Designing a minibinder against a bacterial DUF507 family protein

The surface that the binder covers on this bacterial DUF507 family protein is made mostly of helices, with a few adjoining loops. It mixes leucines, methionines and other nonpolar residues with polar and charged ones. The binder is a 77-residue minibinder with three helices.

Target sequence, possibly one domain of the full protein: MISERQIDLLAGHLVHGLIARGSILALADEKDLIACVVEMMSANFEQETRIEDEADKQAEALARQNPGVDPARLRAGIRQRLAAKAGFTL

Starting binder sequence: MSEEELEGLKQIARALIKAVKSLPNPPPEFEGIPEIDVENMSAEEVKKLIVRIIKGYIKAFPGGAEELAESFKKILQ

The two are predicted to dock like this:
Amino acid sequence: MISERQIDLLAGHLVHGLIARGSILALADEKDLIACVVEMMSANFEQETRIEDEADKQAEALARQNPGVDPARLRAGIRQRLAAKAGFTL
Amino acid sequence: MSEEELEGLKQIARALIKAVKSLPNPPPEFEGIPEIDVENMSAEEVKKLIVRIIKGYIKAFPGGAEELAESFKKILQ
């Protein structure tokens, strides 16, 4: 999963590079655009973490009830179903 | 969000779509992206699109944060 540091670097390089190359006009302040990109990326990965944490919980519960089933396979299936239910793209 | 911020996000999305069009071996996550028109998109649609493209670039350019940032500089040329 991408870190907060990686999000900050990507957002800064993306926005600054686009303005510096003339690919976008700085109608809004550069730092405000960077903050928007940081916020949208952070919100996305926060929701992904919530889905992964819930999938882990459900997989652990099912694995306790079903010895011999691979918890990693359970988690992957649950994660896909939770993302689909939320309209979230993994 | 202000109209200026939304227009800024649309400009970012357009630049990212142009960068995807320039890739010789686009990852499967980019299917359909070159055909997307952002002009009539809502703020939520533009945000989701930007996130989708950035996530595809992260997958295509694994490594530390500095390597990802440098890859973006090359793509946005």

Every structure and every effect on binding described here comes from computation, with no experiment behind it. Each candidate makes substitutions in the best binder so far, called the baseline, and is compared with it.

1. Would I50R + G64S help or hurt the predicted interaction? Binder Ile50 lies in helix 2 and Gly64 in a loop, and their contacts are unknown because the starting design cannot be placed reliably on the target. The pair hurts, so the starting design remains the baseline. This candidate cannot be placed either, which leaves no contacts to explain the result.

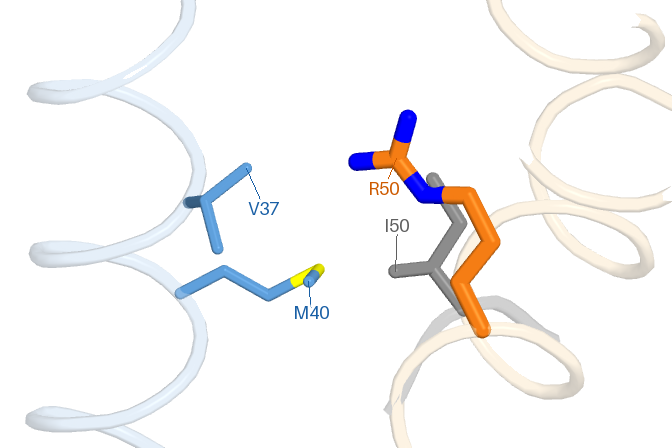
I50R near target Val37 and Met40, with the old side chain in gray, the new one in orange and target residues in blue. Throughout, dashed lines are the polar contacts of just the one model drawn; a bond that most other predictions lack is treated as absent in the text.

2. Is the A65G candidate predicted to bind less or more avidly than the baseline? Binder Ala65 sits in helix 3, with no known contacts. More avidly, and A65G is carried forward. The binder now takes a defined position, with Gly65 just grazing target Gln6. Removing the methyl group may let helix 3 approach the target more closely.

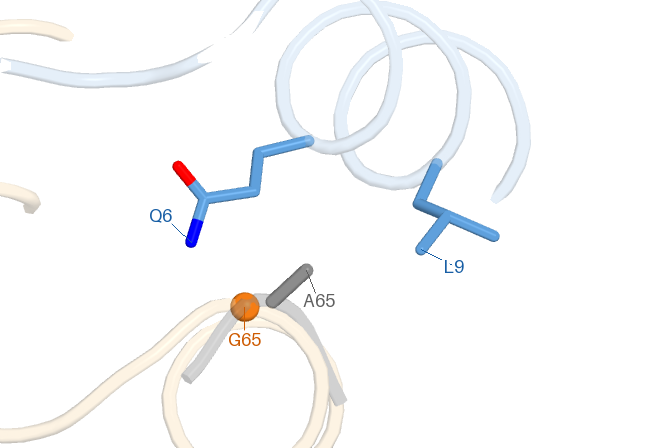
A65G beside target Gln6 and Leu9.

3. What is the expected outcome of I54A, where binder Ile54 in helix 2 rests against target Leu14 and Met41? Binding is likely much impaired, and the candidate has no dependable placement. Alanine probably leaves a gap where the larger side chain joined two nonpolar surfaces.

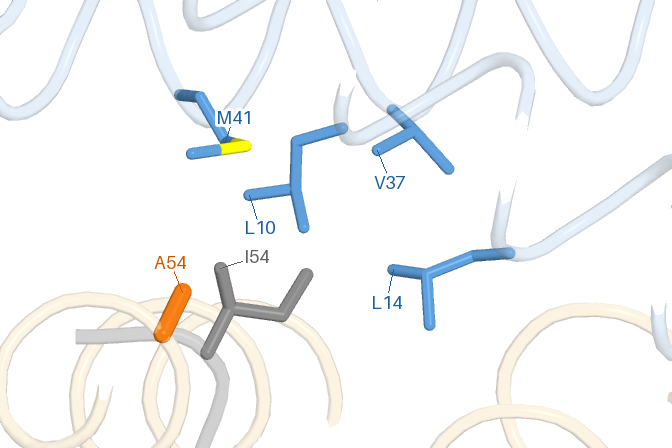
I54A among target Leu10, Leu14, Val37 and Met41.

4. Would E4W help or hurt, given that binder Glu4 in helix 1 lies against target Leu27 and Ala28? It is predicted to hurt. Trp4 keeps the contact with Leu27 but loses Ala28, suggesting that the bulky ring fits this target loop less well than a slender, flexible side chain.

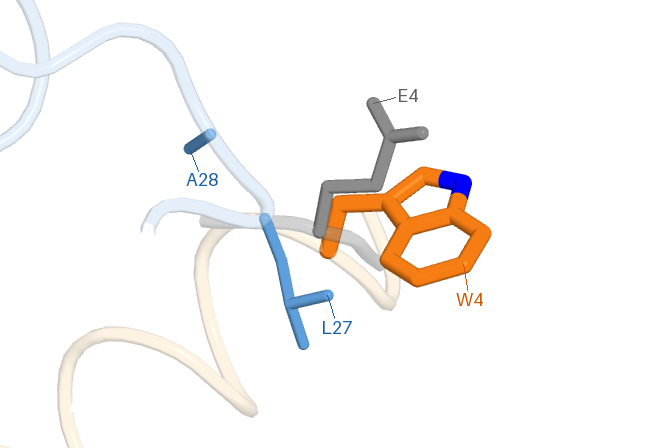
E4W next to target Leu27 and Ala28.

5. Does K55T make the modelled binder hold on less or more avidly? Binder Lys55 in helix 2 touches target Asn44 and Phe45, hydrogen-bonds to Asn44 and forms a salt bridge with Glu48. Less avidly, and the binding position becomes uncertain. Threonine is short and uncharged, so it presumably cannot replace lysine's reach or its salt bridge.

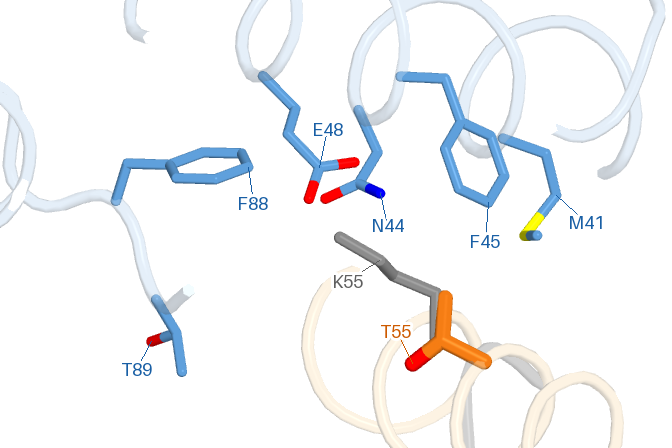
K55T with target Asn44, Phe45, Glu48 and their neighbours.

6. What should we expect from A69T, where binder Ala69 in helix 3 sits against target His13? Predicted binding is impaired, and no trustworthy arrangement emerges. The helices may lie too close here to admit a branched side chain, and threonine also favors a helix less than alanine does.

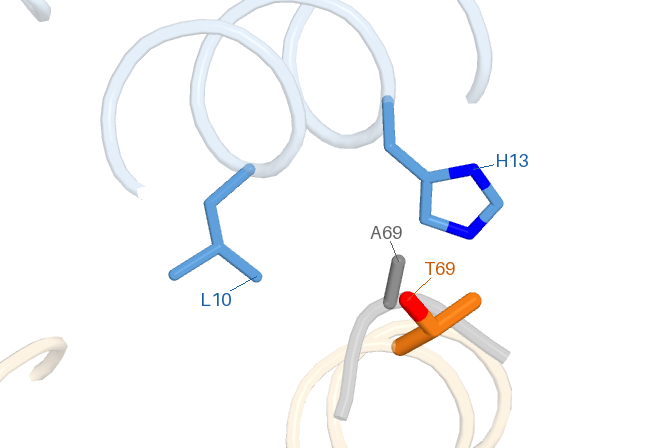
A69T near target Leu10 and His13.

7. Would K55L help or hurt, replacing the binder lysine that meets target Asn44, Phe45 and Glu48? It hurts predicted binding and leaves the placement unresolved. Leucine offers nonpolar surface, but its side chain forms neither hydrogen bonds nor salt bridges. Together with K55T, this suggests that lysine's charged tip matters.

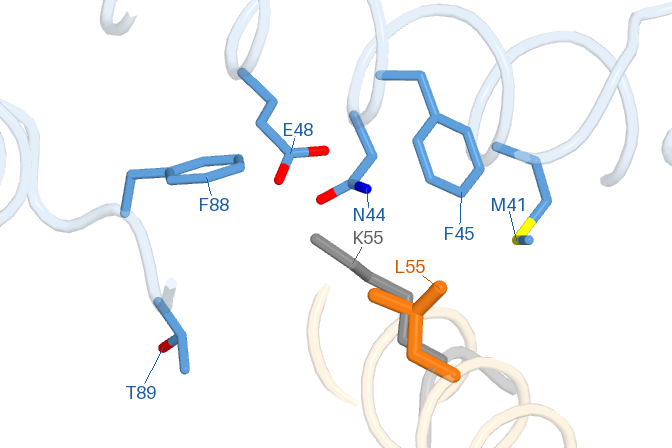
K55L facing target residues including Asn44, Phe45 and Glu48.

8. Should I54H + A69R bind less or more avidly? Binder Ile54 touches target Leu14 and Met41, while binder Ala69 touches target His13. Far less avidly, by prediction, with no reliable complex to inspect. A polar ring in a nonpolar patch and a long arginine in a tight space could both contribute, but their effects cannot be separated.

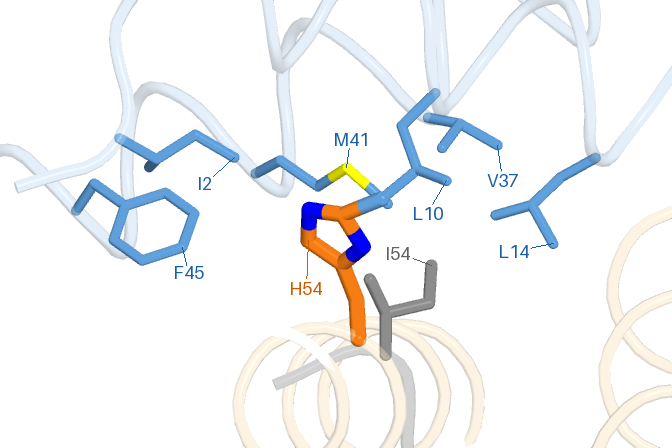
I54H surrounded by target residues including Leu10, Leu14, Met41 and Phe45.

9. How is E4Q expected to compare with the baseline, whose Glu4 contacts target Leu27 and Ala28? Binding is likely comparable, and the baseline is retained. Gln4 only brushes Leu27, and binder Gln11 loses its packing against target Leu25. Neither these small changes nor the loss of the negative charge appears to matter much.

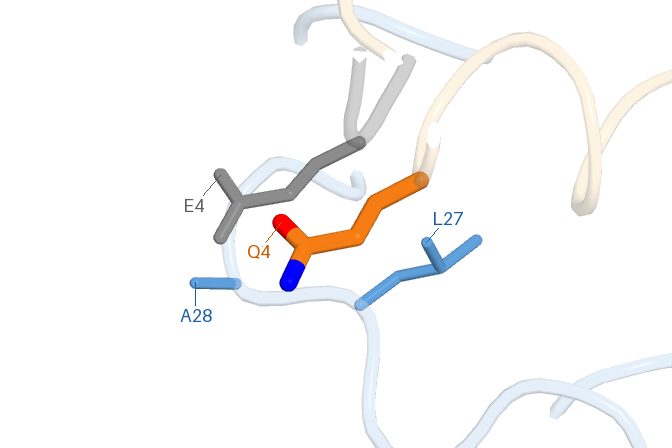
E4Q alongside target Leu27 and Ala28.

10. Would E5F + I54V help or hurt? Binder Glu5 in helix 1 lies near the like charge of target Asp32, and binder Ile54 meets target Leu14 and Met41. The pair hurts the computed interaction. Phe5 lies against target Asp32, Leu33 and Cys36, while Val54 keeps Met41 and trades Leu14 for target Leu10. Among other gains and losses, binder Phe72 also leaves Leu14. The smaller valine may cost more than relieving the repulsion gains, though neither substitution is tested alone.

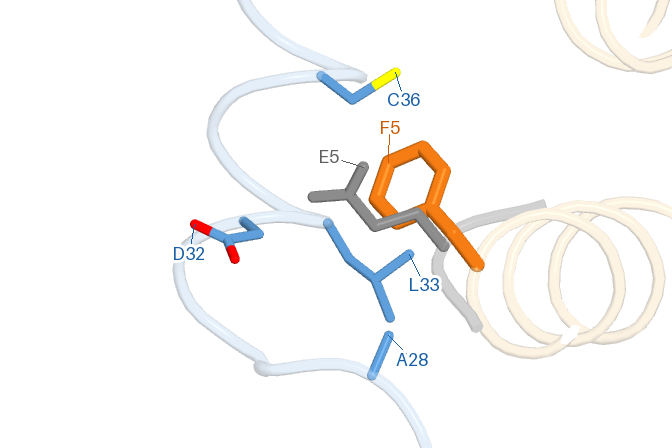
E5F beside target Ala28, Asp32, Leu33 and Cys36.

11. Is K47W expected to bind less or more avidly, given that binder Lys47 in helix 2 leans on target Met40? Far less avidly, and the binder no longer settles convincingly on the target. A rigid indole ring may be too wide for a space that accommodates lysine's flexible chain.

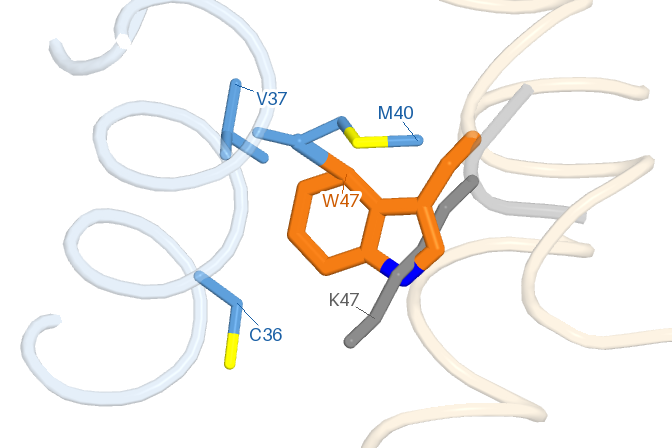
K47W near target Cys36, Val37 and Met40.

12. What is the expected outcome of Q11W + I50W? Binder Gln11 in helix 1 touches target Ile24 and Leu25 and hydrogen-bonds to the Leu25 backbone, while binder Ile50 touches target Met40. Binding is likely greatly impaired, and the new contacts cannot be assigned. Crowding by either ring or loss of the hydrogen bond could be responsible.

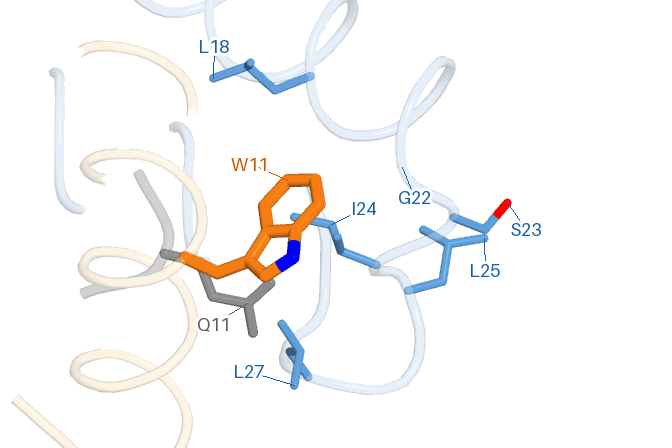
Q11W with target Ile24, Leu25 and nearby residues.

13. Would L76D help or hurt, where binder Leu76 in helix 3 nestles against target Leu14 and Leu18? It is predicted to hurt. Asp76 gains a salt bridge with target Arg21 and a hydrogen bond to target Ser23, but gives up both leucines. Binder Phe72 picks up Leu18, while other packing against target Leu10 and Phe45 is lost. The new polar contacts apparently do not repay the lost nonpolar burial.

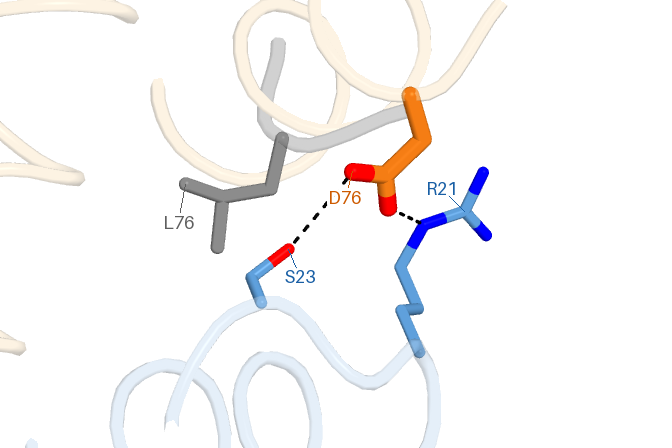
L76D near target Arg21 and Ser23, with the old binder overlaid on the new pose.

14. Should G65R bind less or more avidly than the baseline, whose Gly65 lightly touches target Gln6? Less avidly, in the prediction, and the placement becomes doubtful. Since glycine outperforms both alanine and arginine, there may be little room for a side chain here.

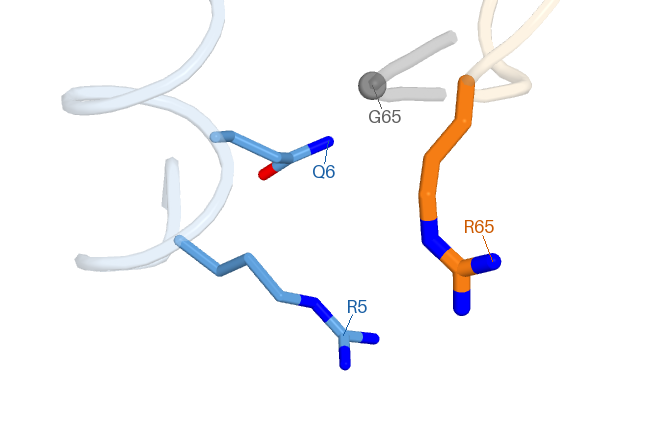
G65R beside target Arg5 and Gln6.

15. What should we expect from V51I + K59F, both in helix 2? Binder Val51 contacts target Met40, Met41 and Asn44, whereas binder Lys59 scarcely reaches target Leu90. Modelled binding is impaired, with no clear docking position. The space around Val51 may already be full, but the new phenylalanine could equally be the cause.

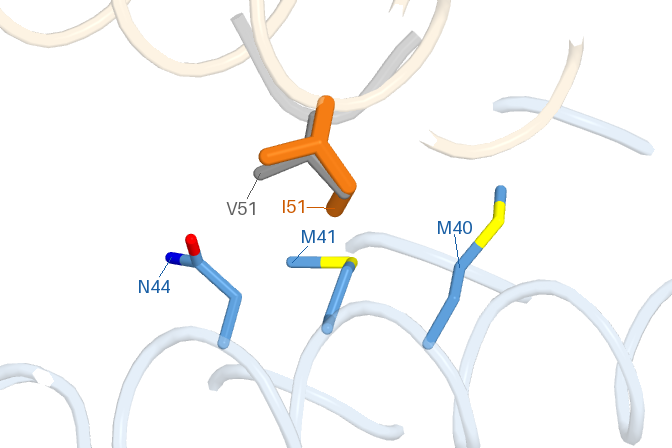
V51I among target Met40, Met41 and Asn44.

16. Would Q11L help or hurt, replacing the binder glutamine that lies along target Ile24 and Leu25 and bonds to the latter's backbone? It hurts the predicted interaction, and the complex is poorly defined. Leucine is similar in size but lacks the amide, which points to the hydrogen bond as a useful anchor.

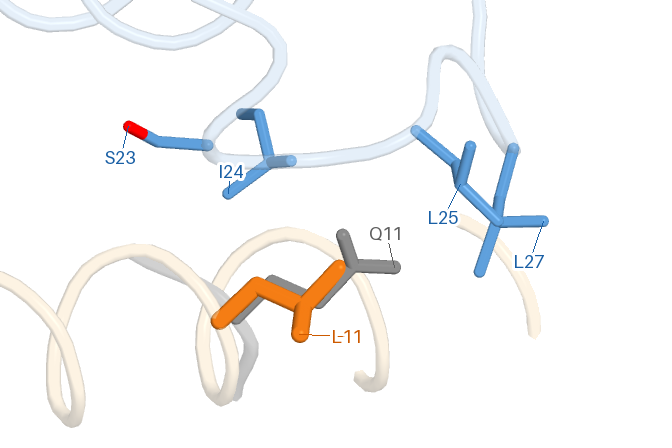
Q11L next to target Ser23, Ile24, Leu25 and Leu27.

17. Is K73L predicted to bind less or more avidly, given that binder Lys73 in helix 3 rests on target His13? Far more avidly, and K73L joins A65G in the baseline. Leu73 fits against target Gly17, Leu18 and Arg21, and its backbone hydrogen-bonds to Arg21. Elsewhere, binder Leu9 reaches target Cys36, binder Lys55 bonds to the backbone of target Thr89, and the binder's Gly65 backbone bonds to target Gln6, while some packing against target Leu10 and Leu14 disappears. Leucine probably fills the space over Gly17, and it also removes a positive charge that Arg21 could repel.

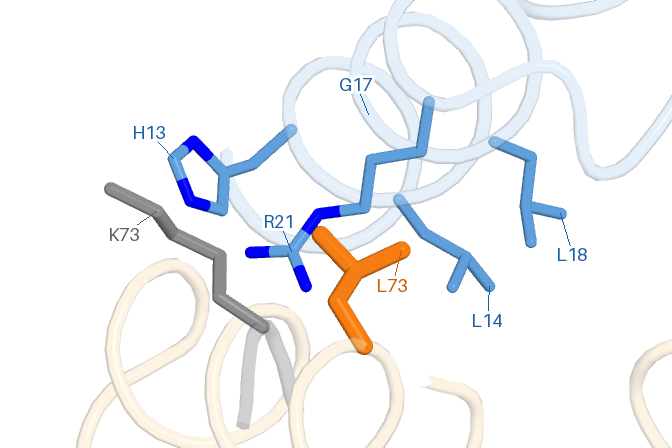
K73L with target His13, Leu14, Gly17, Leu18 and Arg21, the old binder being overlaid on the new pose.

18. How is E4K + I54L expected to compare with the baseline? Binder Glu4 touches target Leu27 and Ala28, and binder Ile54 now touches only target Met41. Binding is likely improved, and both substitutions are carried forward. Lys4 keeps the same partners, while Leu54 reaches target Leu14 as well as Met41. Binder Ile12 gains target Leu33, although binder Lys55 loses its packing against target Asn44 and its bond to Thr89. Leucine's shape may suit this patch better, but the credit belongs to the pair.

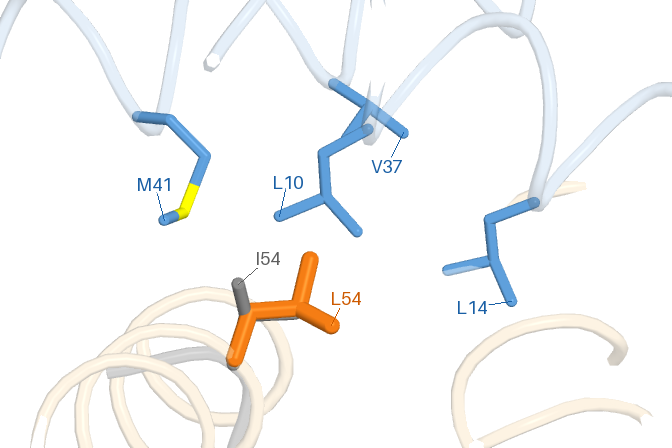
I54L among target Leu10, Leu14, Val37 and Met41.

19. Would L54D help or hurt, now that binder Leu54 spans target Leu14 and Met41? It is predicted to hurt, so leucine stays. Asp54 touches target Leu10 and Met41 but not Leu14, and binder Ile12 and Ile58 lose target Leu33 and Phe45, respectively. Moving a carboxylate out of water into nonpolar surroundings is the likely cost.

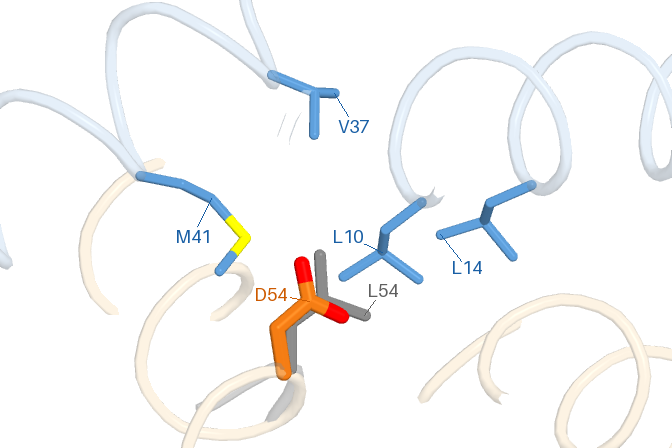
L54D with target Leu10, Leu14, Val37 and Met41.

The best design overall is candidate 18, which carries E4K + I54L + A65G + K73L. It is predicted to bind far better than the starting design, and its interface is modelled with confidence.

Final binder sequence: MSEKELEGLKQIARALIKAVKSLPNPPPEFEGIPEIDVENMSAEEVKKLIVRILKGYIKAFPGGGEELAESFLKILQ

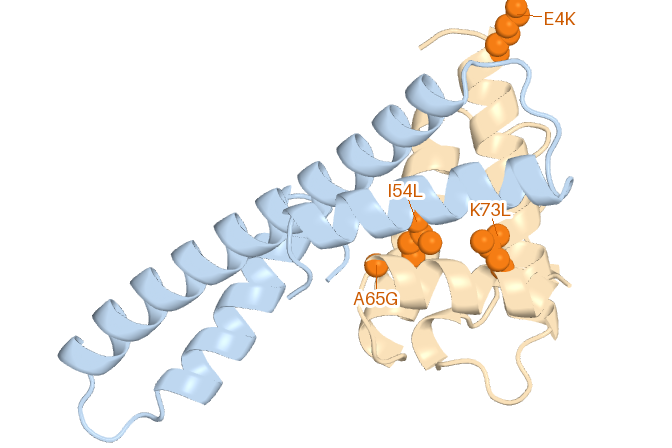
The whole final complex, with the target in pale blue, the binder in pale orange and the side chains that differ from the start as orange spheres.

The predictions favor a binder that covers the target's leucines and methionines with medium-sized aliphatic side chains from all three helices. In helix 1, Leu9, Ile12 and Ala15 together cover target Leu18, Leu33, Cys36 and Met40. In helix 2, Ile50, Val51, Leu54 and Ile58 cover the patch around target Leu10, Leu14, Met40, Met41 and Phe45. In helix 3, Phe72 meets target Leu14, and Leu73, the source of the largest predicted gain, lies over target Gly17, Leu18 and Arg21.

Around this core, they favor polar side chains with specific partners: binder Gln11 for the backbone of target Leu25, and binder Lys55 for target Asn44 and Glu48. Binder Glu70 also pairs with target Arg21, though its contribution is untested. Small residues are preferred where helix 3 passes target Gln6 and His13, with glycine at binder position 65 and alanine at 69. Binder position 4 appears to accept flexible polar side chains of either charge or none.

The predictions argue against shrinking binder position 54, placing aspartate at 54 or 76, enlarging 65 or 69, removing the polar tips at 11 and 55, or adding tryptophan at 4 or 47. On this target, nonpolar surface seems to pay where it fits the available space and leaves the polar anchors intact.